Designing a nanobody against a phage head-tail connector protein

The target is a phage gp6-like head-tail connector protein from Bacillales.

Target sequence: MLNISEVITNELLQEFKERNRISHTVEDEAIRKELFLSFEALKSRFGDFDLMTFARGRELVFERTRYVRHEALEYFEANFQSLLLEVSLENYTLDEGEDENATI

Starting nanobody, numbered sequentially along the chain: QVQLQESGGGSVQAGGSLRLSCVASGSTFSPLAMDWYRQAPGKQRELVAGITIRGRTYYGDFVKGRFTISRDNAKNTVYLQMDSLKPEDTAVYYCAAEGFERGKFGPEYWGHGTQVTVSS

Predicted complex (target, then binder):
């Protein structure tokens, strides 16, 4: 199993911090853990995805983490319901498509 | 819409203290994460402190230990206690609030600012 820093790179952490205008480092380890937990939560919802190549999945990880950081997670589902569904359908289609293209 | 009004600024000698207040008002709104920013002449606006809906706090590295942010939800008010003030703390201090709309990272609502002047 990959550890948190192998999954949530410093580049991802810095991108999140810049988006949120965070100029300090005192929350860095908490934010990294929150990013990881958001990634795990979204994978459980719509399947595995690559944080580096699936931009919409990455943006959802950032949004969920923003809500967690502000202690407002209960509002995330309501605000992102249609996007979460849309991404779930896209990710499901990609998994099925790979079976068509590469099965031996 | 949310409206933010700062108060409590003024002039103080180095080593002194000030307490800023920010009152949120307006029509119906969800709970908001609240921040203090500052801007000195010729400099970019920078984060001073923030407080989550449930009261967790965070601070810019340069002000850690001297400033304390707090909130009183019954009064819709956020405070910034500033101790051990230095001349480099001279700036306009702005209250800001972060909404939770999709794609809107960072503060959406801003007050008009209150001047803090720290003399040597």
């Amino acid at each position: 199993m990959l550890n948190i820093s192998e999954v949530i790179t410093n580049e991802l952490l810095q991108e999140f911090k810049e988006r949120n205008r965070i100029s300090h480092t005192v929350e860095d380890e908490a934010i990294r853990k929150e990013l990881f937990l958001s990634f795990e939560a979204l994978k459980s919802r719509f399947g595995d995805f690559d944080l580096m190549t699936f931009a919409r999945g990455r943006e959802l990880v950032f949004e969920r983490t923003r809500y967690v950081r502000h202690e407002a997670l209960e509002y995330f589902e309501a605000n992102f319901q249609s996007l979460l569904l849309e991404v779930s359908l896209e990710n499901y289609t990609l998994d099925e498509g790979e079976d068509e293209n590469a099965t031996i | 819409q949310v409206q933010l009004q700062e108060s409590g600024g003024g002039s103080v000698q180095a080593g002194g203290s000030l307490r800023l207040s920010c009152v949120a008002s307006g029509s119906t709104f969800s709970p908001l994460a609240m921040d203090w920013y500052r801007q000195a002449p010729g400099k970019q606006r920078e984060l001073v402190a923030g407080i989550t809906i449930r009261g967790r706090t965070y601070y810019g590295d340069f002000v850690k230990g001297r400033f304390t942010i707090s909130r009183d939800n019954a009064k819709n008010t956020v405070y910034l206690q500033m101790d051990s003030l230095k001349p480099e703390d001279t700036a306009v201090y702005y209250c800001a609030a972060e909404g939770f709309e999709r794609g809107k990272f960072g503060p959406e609502y801003w007050g008009h600012g209150t001047q803090v002047t720290v003399s040597s």

All structures and effects on binding described here come from computation, not from experiment.

Trial 1 makes the changes R54Q and R102Y, and the modelled interaction gets weaker. In the baseline, the starting nanobody, Arg54 in CDR2 forms a salt bridge with target Glu74, while Arg102 in CDR3 lies against target Phe80 and Leu83. Neutral glutamine cannot keep that charge pairing, a possible cost, but the variant has no reliable pose to inspect.

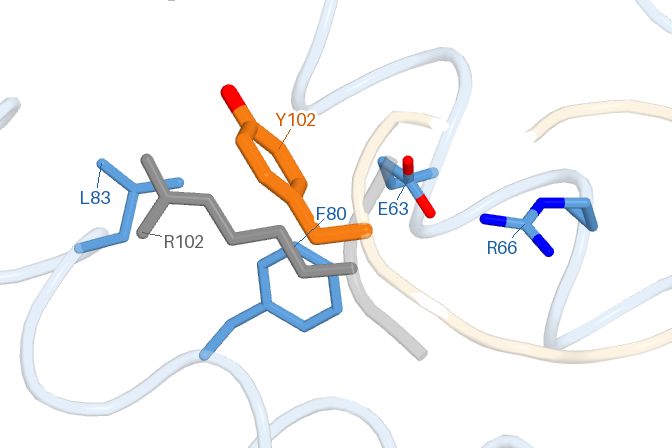
R102Y near target Glu63, Arg66, Phe80 and Leu83, with the old side chain gray, the new one orange and target residues blue. These views use one predicted model apiece and draw its polar contacts as dashes; the discussion ignores those that don't recur across predictions.

Trial 2, I53Y with Y58W, gives a poorer predicted binder. Both sit in CDR2: Ile53 touches target Ala72 and makes a backbone hydrogen bond with target His70, and Tyr58 rests on target His24, Glu27 and Arg69. The larger replacements may crowd these sites, though the new pose is uncertain.

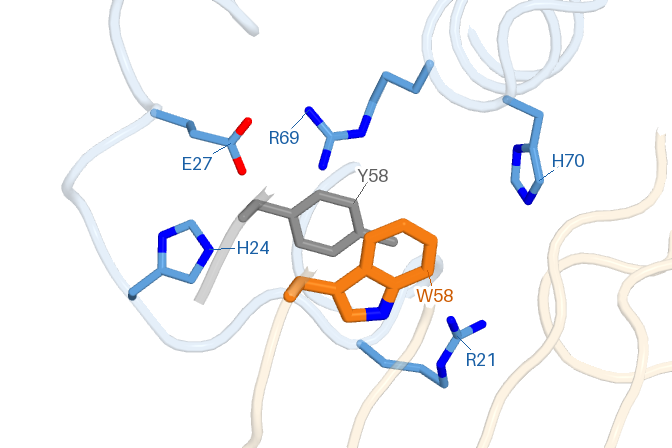
Y58W with target Arg21, His24, Glu27, Arg69 and His70.

Trial 3 pairs G55R with E101Y, and predicted binding weakens. The binder's Gly55 only grazes target Glu71, and its Glu101 bonds to target Arg66 through the backbone. These contacts do not explain the loss, and the variant cannot be placed reliably.

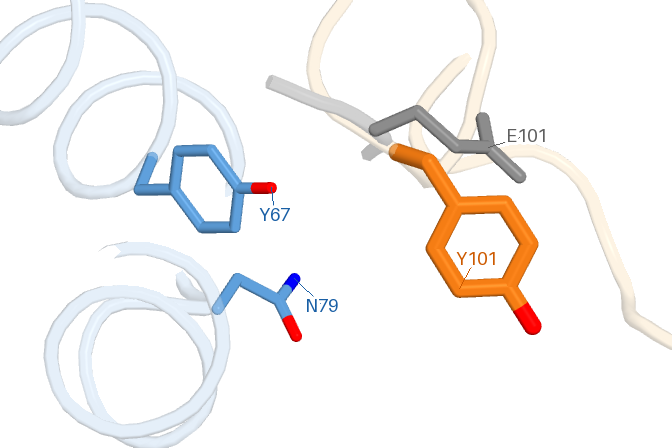
E101Y beside target Tyr67 and Asn79.

With G99N and F105V, trial 4 also weakens the modelled interaction. In CDR3, the backbone of Gly99 hydrogen-bonds to target Arg66, and Phe105 spreads across target Arg19, Asn20, Phe62, Glu63 and Arg66. Valine probably covers less of this surface, and asparagine may restrict a turn that glycine allows. No dependable pose confirms either idea.

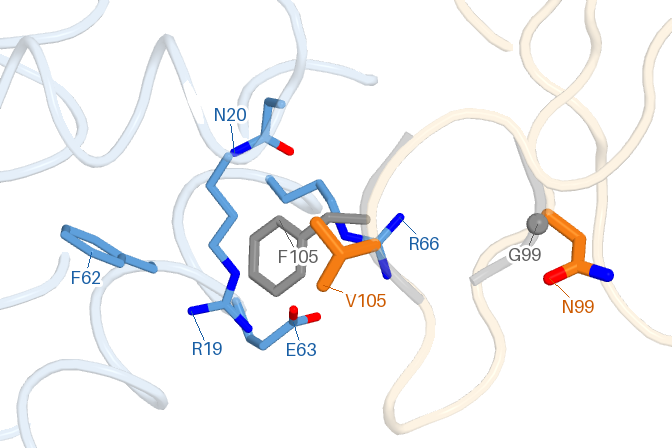
F105V and G99N with target Arg19, Asn20, Phe62, Glu63 and Arg66.

Trial 5 combines R56N and R102F and is a poorer predicted binder. Arg56 in CDR2 forms a salt bridge with target Glu27 and a hydrogen bond to the backbone of target Arg69, despite the nearby like charge. Asparagine lacks its reach and charge. Phenylalanine at binder position 102 might seem suited to target Phe80 and Leu83, yet the pair yields no trustworthy pose.

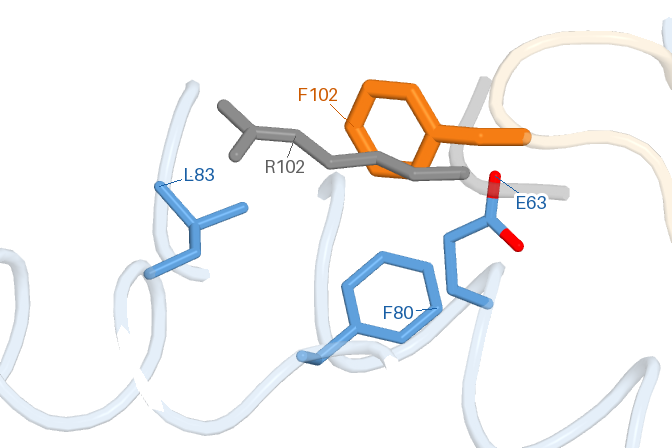
R102F near target Glu63, Phe80 and Leu83.

In trial 6, A33S and R54H leave the modelled interaction about the same. Ser33 in CDR1 keeps alanine's contact with target His70 and adds a hydrogen bond to it. His54 trades the salt bridge with target Glu74 for a hydrogen bond, and also bonds to the backbone of target Glu71. Meanwhile, the binder's Gly99 and Phe100 lose backbone bonds to target Arg66 and Asn79, respectively. Gains and losses may cancel, and the baseline stays.

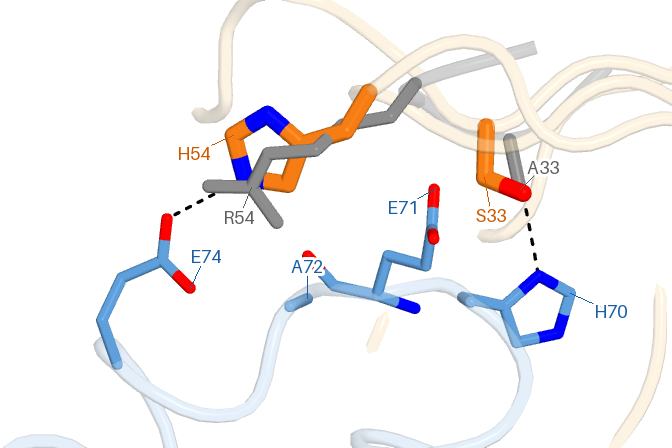
R54H and A33S with target His70, Glu71, Ala72 and Glu74.

Trial 7 introduces R56H and F105L, and the predicted interaction gets weaker. Histidine is shorter than the binder's Arg56 and mostly neutral, so it is unlikely to keep the salt bridge to target Glu27. Leucine keeps the hydrophobic character of Phe105 but lacks its flat face. With the pose unresolved, either could be responsible.

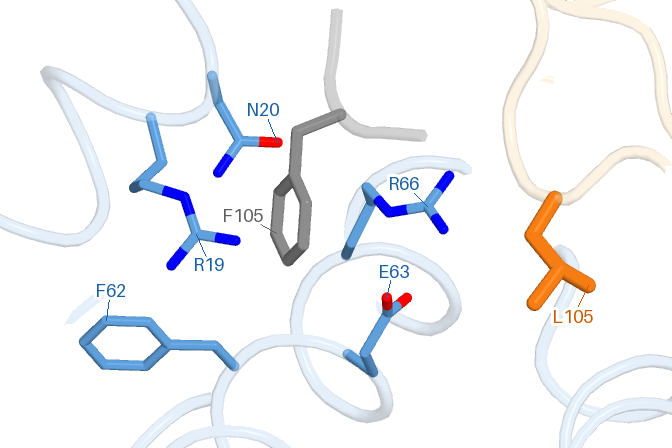
F105L, laid onto the baseline pose, with target Arg19, Asn20, Phe62, Glu63 and Arg66.

A poorer predicted binder comes from trial 8, G99Y plus F100V. The binder's Phe100 nestles against target Tyr67, His70 and Ala72, with backbone hydrogen bonds to Tyr67 and Asn79. Valine would probably underfill this site, while tyrosine adds bulk where Gly99 approaches target Arg66. The variant's placement is again unreliable.

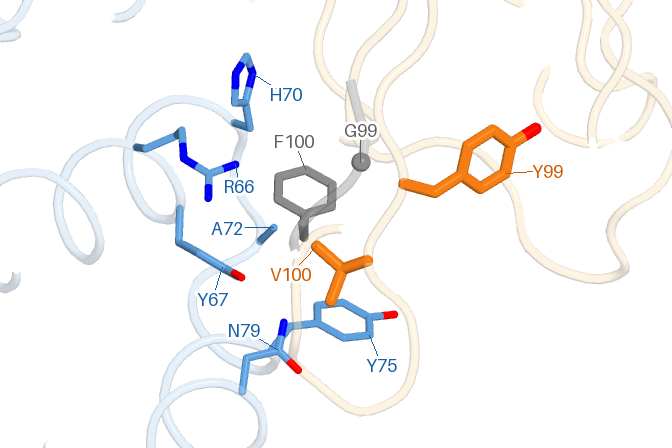
F100V and G99Y, laid onto the baseline pose, with target Arg66, Tyr67, His70, Ala72, Tyr75 and Asn79.

Trial 9 makes T52D and Y59G, and the modelled interaction gets far weaker. Thr52 in CDR2 touches target His70 and hydrogen-bonds to target Glu71, which aspartate would be expected to repel. The binder's Tyr59 only brushes target His24 and Val26, but glycine there could loosen the nanobody's own fold. No credible pose emerges to test either inference.

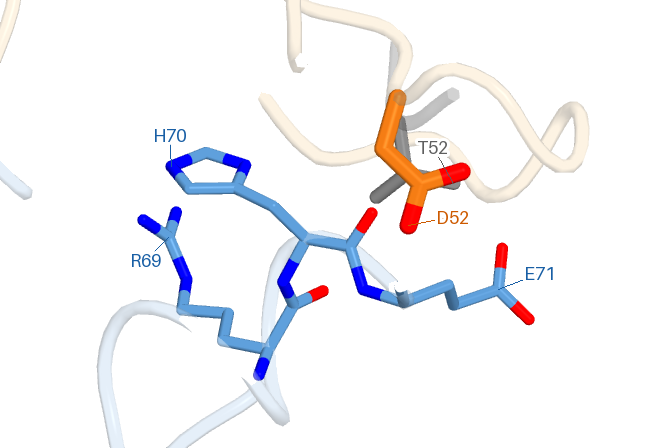
T52D, laid onto the baseline pose, with target Arg69, His70 and Glu71.

Trial 10, R54Y with G99E, lowers predicted binding. The binder again gives up its salt bridge to target Glu74 and its glycine next to target Arg66. Glutamate could in principle pair with that arginine, but the uncertain pose offers no evidence that it does.

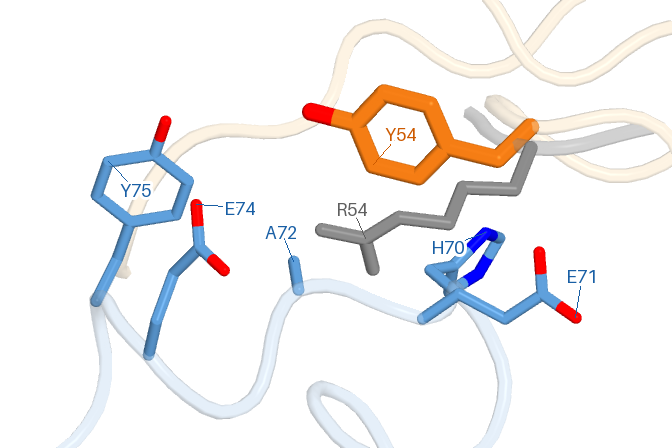
R54Y with target His70, Glu71, Ala72, Glu74 and Tyr75.

Trial 11 changes I53T and R54G together, giving a poorer predicted binder. Threonine offers target Ala72 less hydrophobic surface, and glycine has no side chain to reach target Glu71 or Glu74. CDR2 plausibly loses some of its grip, although the complex is not modelled dependably.

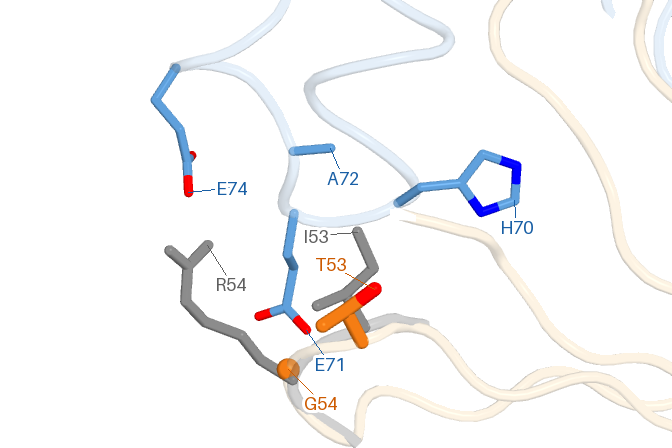
R54G and I53T, laid onto the baseline pose, with target His70, Glu71, Ala72 and Glu74.

In trial 12, A33S and R102E make the modelled interaction stronger. Ser33 again hydrogen-bonds to target His70, while Glu102 keeps contact with target Phe80 but not Leu83. The same backbone bonds are lost as in trial 6. Since A33S brought no net gain there, the charge reversal may matter, perhaps because target Arg66 is nearby, but neither change is tested alone. Both enter the baseline.

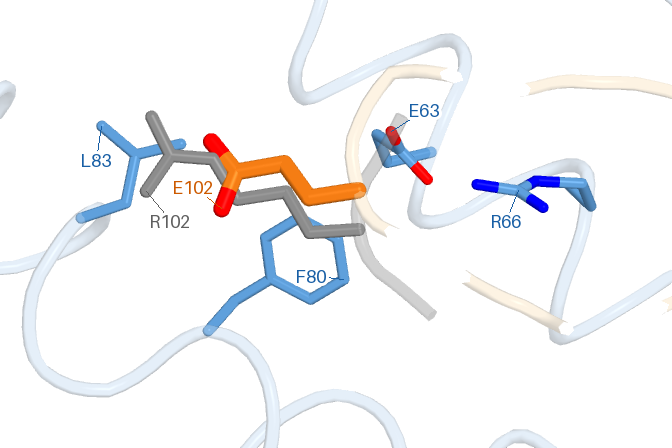
R102E with target Glu63, Arg66, Phe80 and Leu83.

Trial 13 applies S33D and F100W, and the result is a far poorer predicted binder. Both binder positions meet target His70. Aspartate puts a charge where a small hydroxyl fitted, and tryptophan may be too large for the space by target Tyr67 and Ala72. The pose is too uncertain to say which matters.

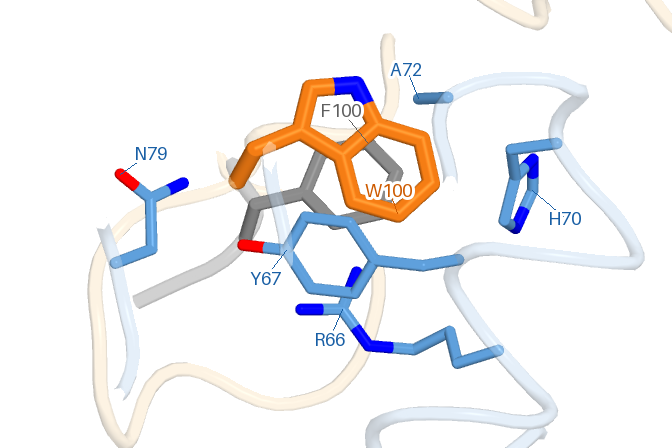
F100W with target Arg66, Tyr67, His70, Ala72 and Asn79.

With E98N and G106L in trial 14, the modelled interaction gets far stronger. In CDR3, Asn98 stays against target His70 but loses the salt bridge that Glu98 makes with target Arg66 in the baseline. Whereas Gly106 hardly reaches target Arg19, Leu106 lies against Arg19 and Arg66 and makes a backbone hydrogen bond to target Glu63. Arginine's long carbon chain can be a good partner for leucine.

The pose also shifts. The binder's Pro31 and Ile53 now meet target Tyr75, and Ile53 also reaches target Glu71. Binder Tyr58, Glu101 and Glu102 lose their links to target Glu27, Arg66 and Phe80, respectively. The gain may therefore reflect the whole rearrangement, and both changes are carried forward.

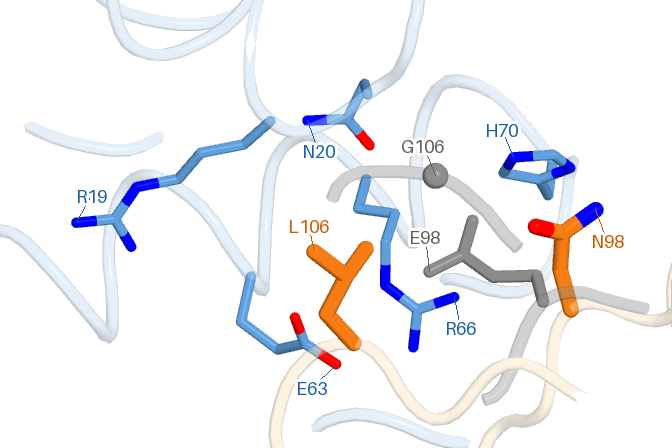
G106L and E98N, with the old binder laid onto the new pose, near target Arg19, Asn20, Glu63, Arg66 and His70.

Trial 15, R56S with P107F, makes predicted binding far weaker. The binder's Arg56 now lies along target Glu71 and still bonds to the backbone of target Arg69, a distance serine probably cannot span. Pro107 scarcely meets target Glu63 and Arg66, but its rigid ring may shape CDR3. The variant settles into no convincing pose.

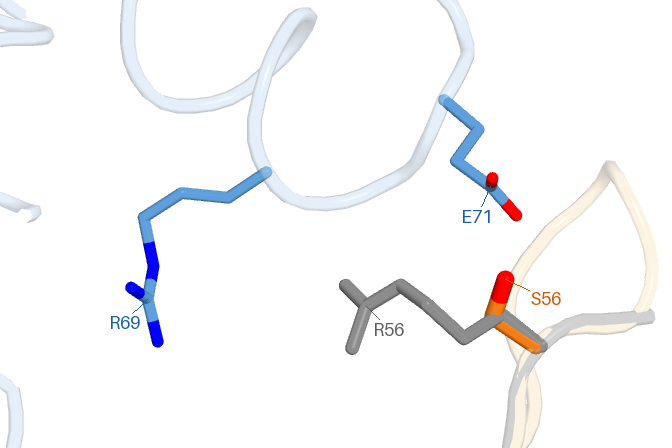
R56S, laid onto the baseline pose, with target Arg69 and Glu71.

Trial 16 brings I53L and L106T and yields a far poorer predicted binder. The nanobody adopts a different pose. Ile53 sits against target Glu71, Ala72 and Tyr75, but Leu53 only skims Glu71, and Thr106 keeps none of leucine's contacts in any steady way. Side-chain shape may matter at both positions, since even swapping isoleucine for its isomer moves a branch point.

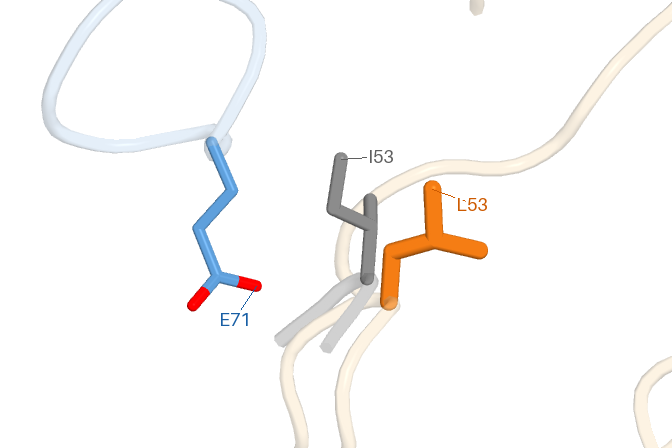
I53L, with the old binder laid onto the new pose, beside target Glu71.

Trial 17 makes P31T and Y58T, and the modelled interaction gets stronger. Thr31 in CDR1 touches target Tyr75 more lightly than proline does. Tyr58 by now only grazes target His70, and Thr58 has no lasting target contact. The contacts do not explain the gain. Both changes join the baseline.

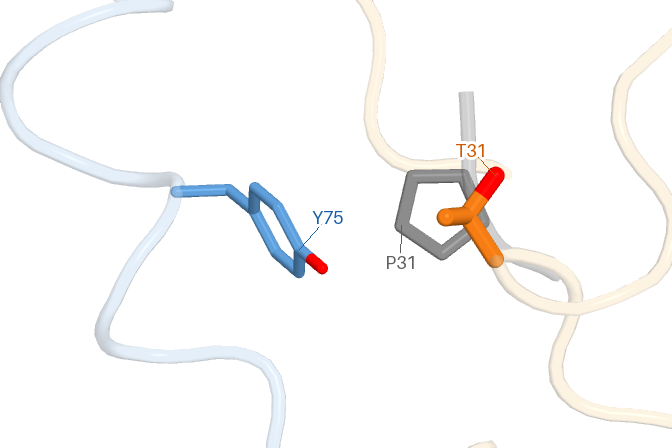
P31T beside target Tyr75.

In trial 18, N98I and E102R leave a far poorer predicted binder. Ile98 still touches target His70 but lacks asparagine's polar group. Glu102 rests against target Asn79, whereas Arg102 makes only glancing contact with Ala78 and Asn79. This agrees with trial 12 in suggesting that glutamate suits binder position 102 better than arginine, though N98I could share the cost.

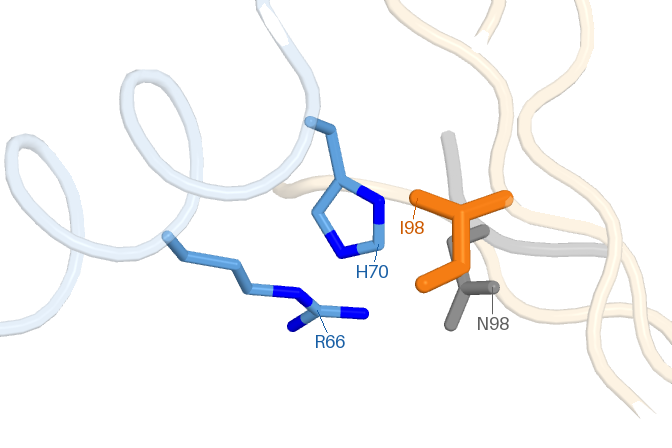
N98I with target Arg66 and His70.

The best design is that of trial 17, carrying P31T, A33S, Y58T, E98N, R102E and G106L. It is a far better predicted binder than the start, and its interface is modelled with confidence.

Final sequence: QVQLQESGGGSVQAGGSLRLSCVASGSTFSTLSMDWYRQAPGKQRELVAGITIRGRTTYGDFVKGRFTISRDNAKNTVYLQMDSLKPEDTAVYYCAANGFEEGKFLPEYWGHGTQVTVSS

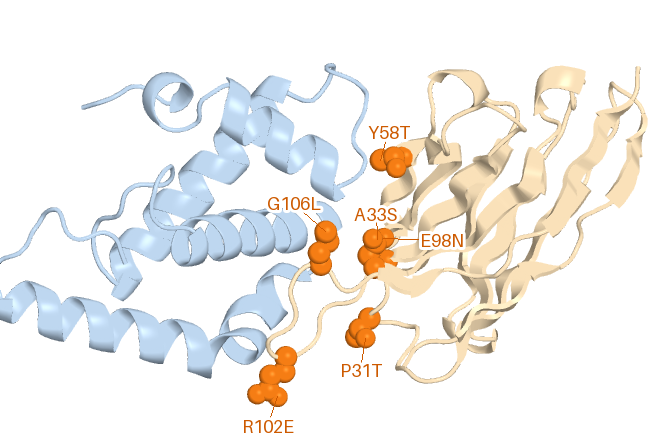
The final complex, with the target pale blue, the binder pale orange and side chains that differ from the start as orange spheres.

The predictions favor a binder that surrounds target His70 and Glu71. His70 is met by small polar side chains, binder Ser33, Thr52 and Asn98, and by the ring of Phe100, which also contacts target Arg66, Tyr67 and Ala72. The acidic Glu71 and Glu74 suit long, positive partners, binder Arg56 and Arg54, although histidine at 54 is tolerated alongside A33S. Binder Ile53 supplies a branched hydrophobic contact with target Ala72 and Tyr75.

Along CDR3, the predictions favor Gly99 with its backbone bond to target Arg66, Glu102 by target Asn79, and Leu106 against target Arg19 and Arg66. The aromatic Phe105 ends up on a different patch from where it began, covering target Glu59, Leu60, Glu63, Phe80 and Leu83. At the edge, binder Glu108 forms a salt bridge with target Arg21, which framework Tyr37 and Trp110 also touch.

The predictions disfavor aspartate at binder positions 33 and 52, shortening Arg56, replacing Gly99 or Pro107, resizing Phe100 or Phe105, and swapping out Ile53 or Leu106. Every change was tested as part of a pair, so these preferences for individual positions remain inferences.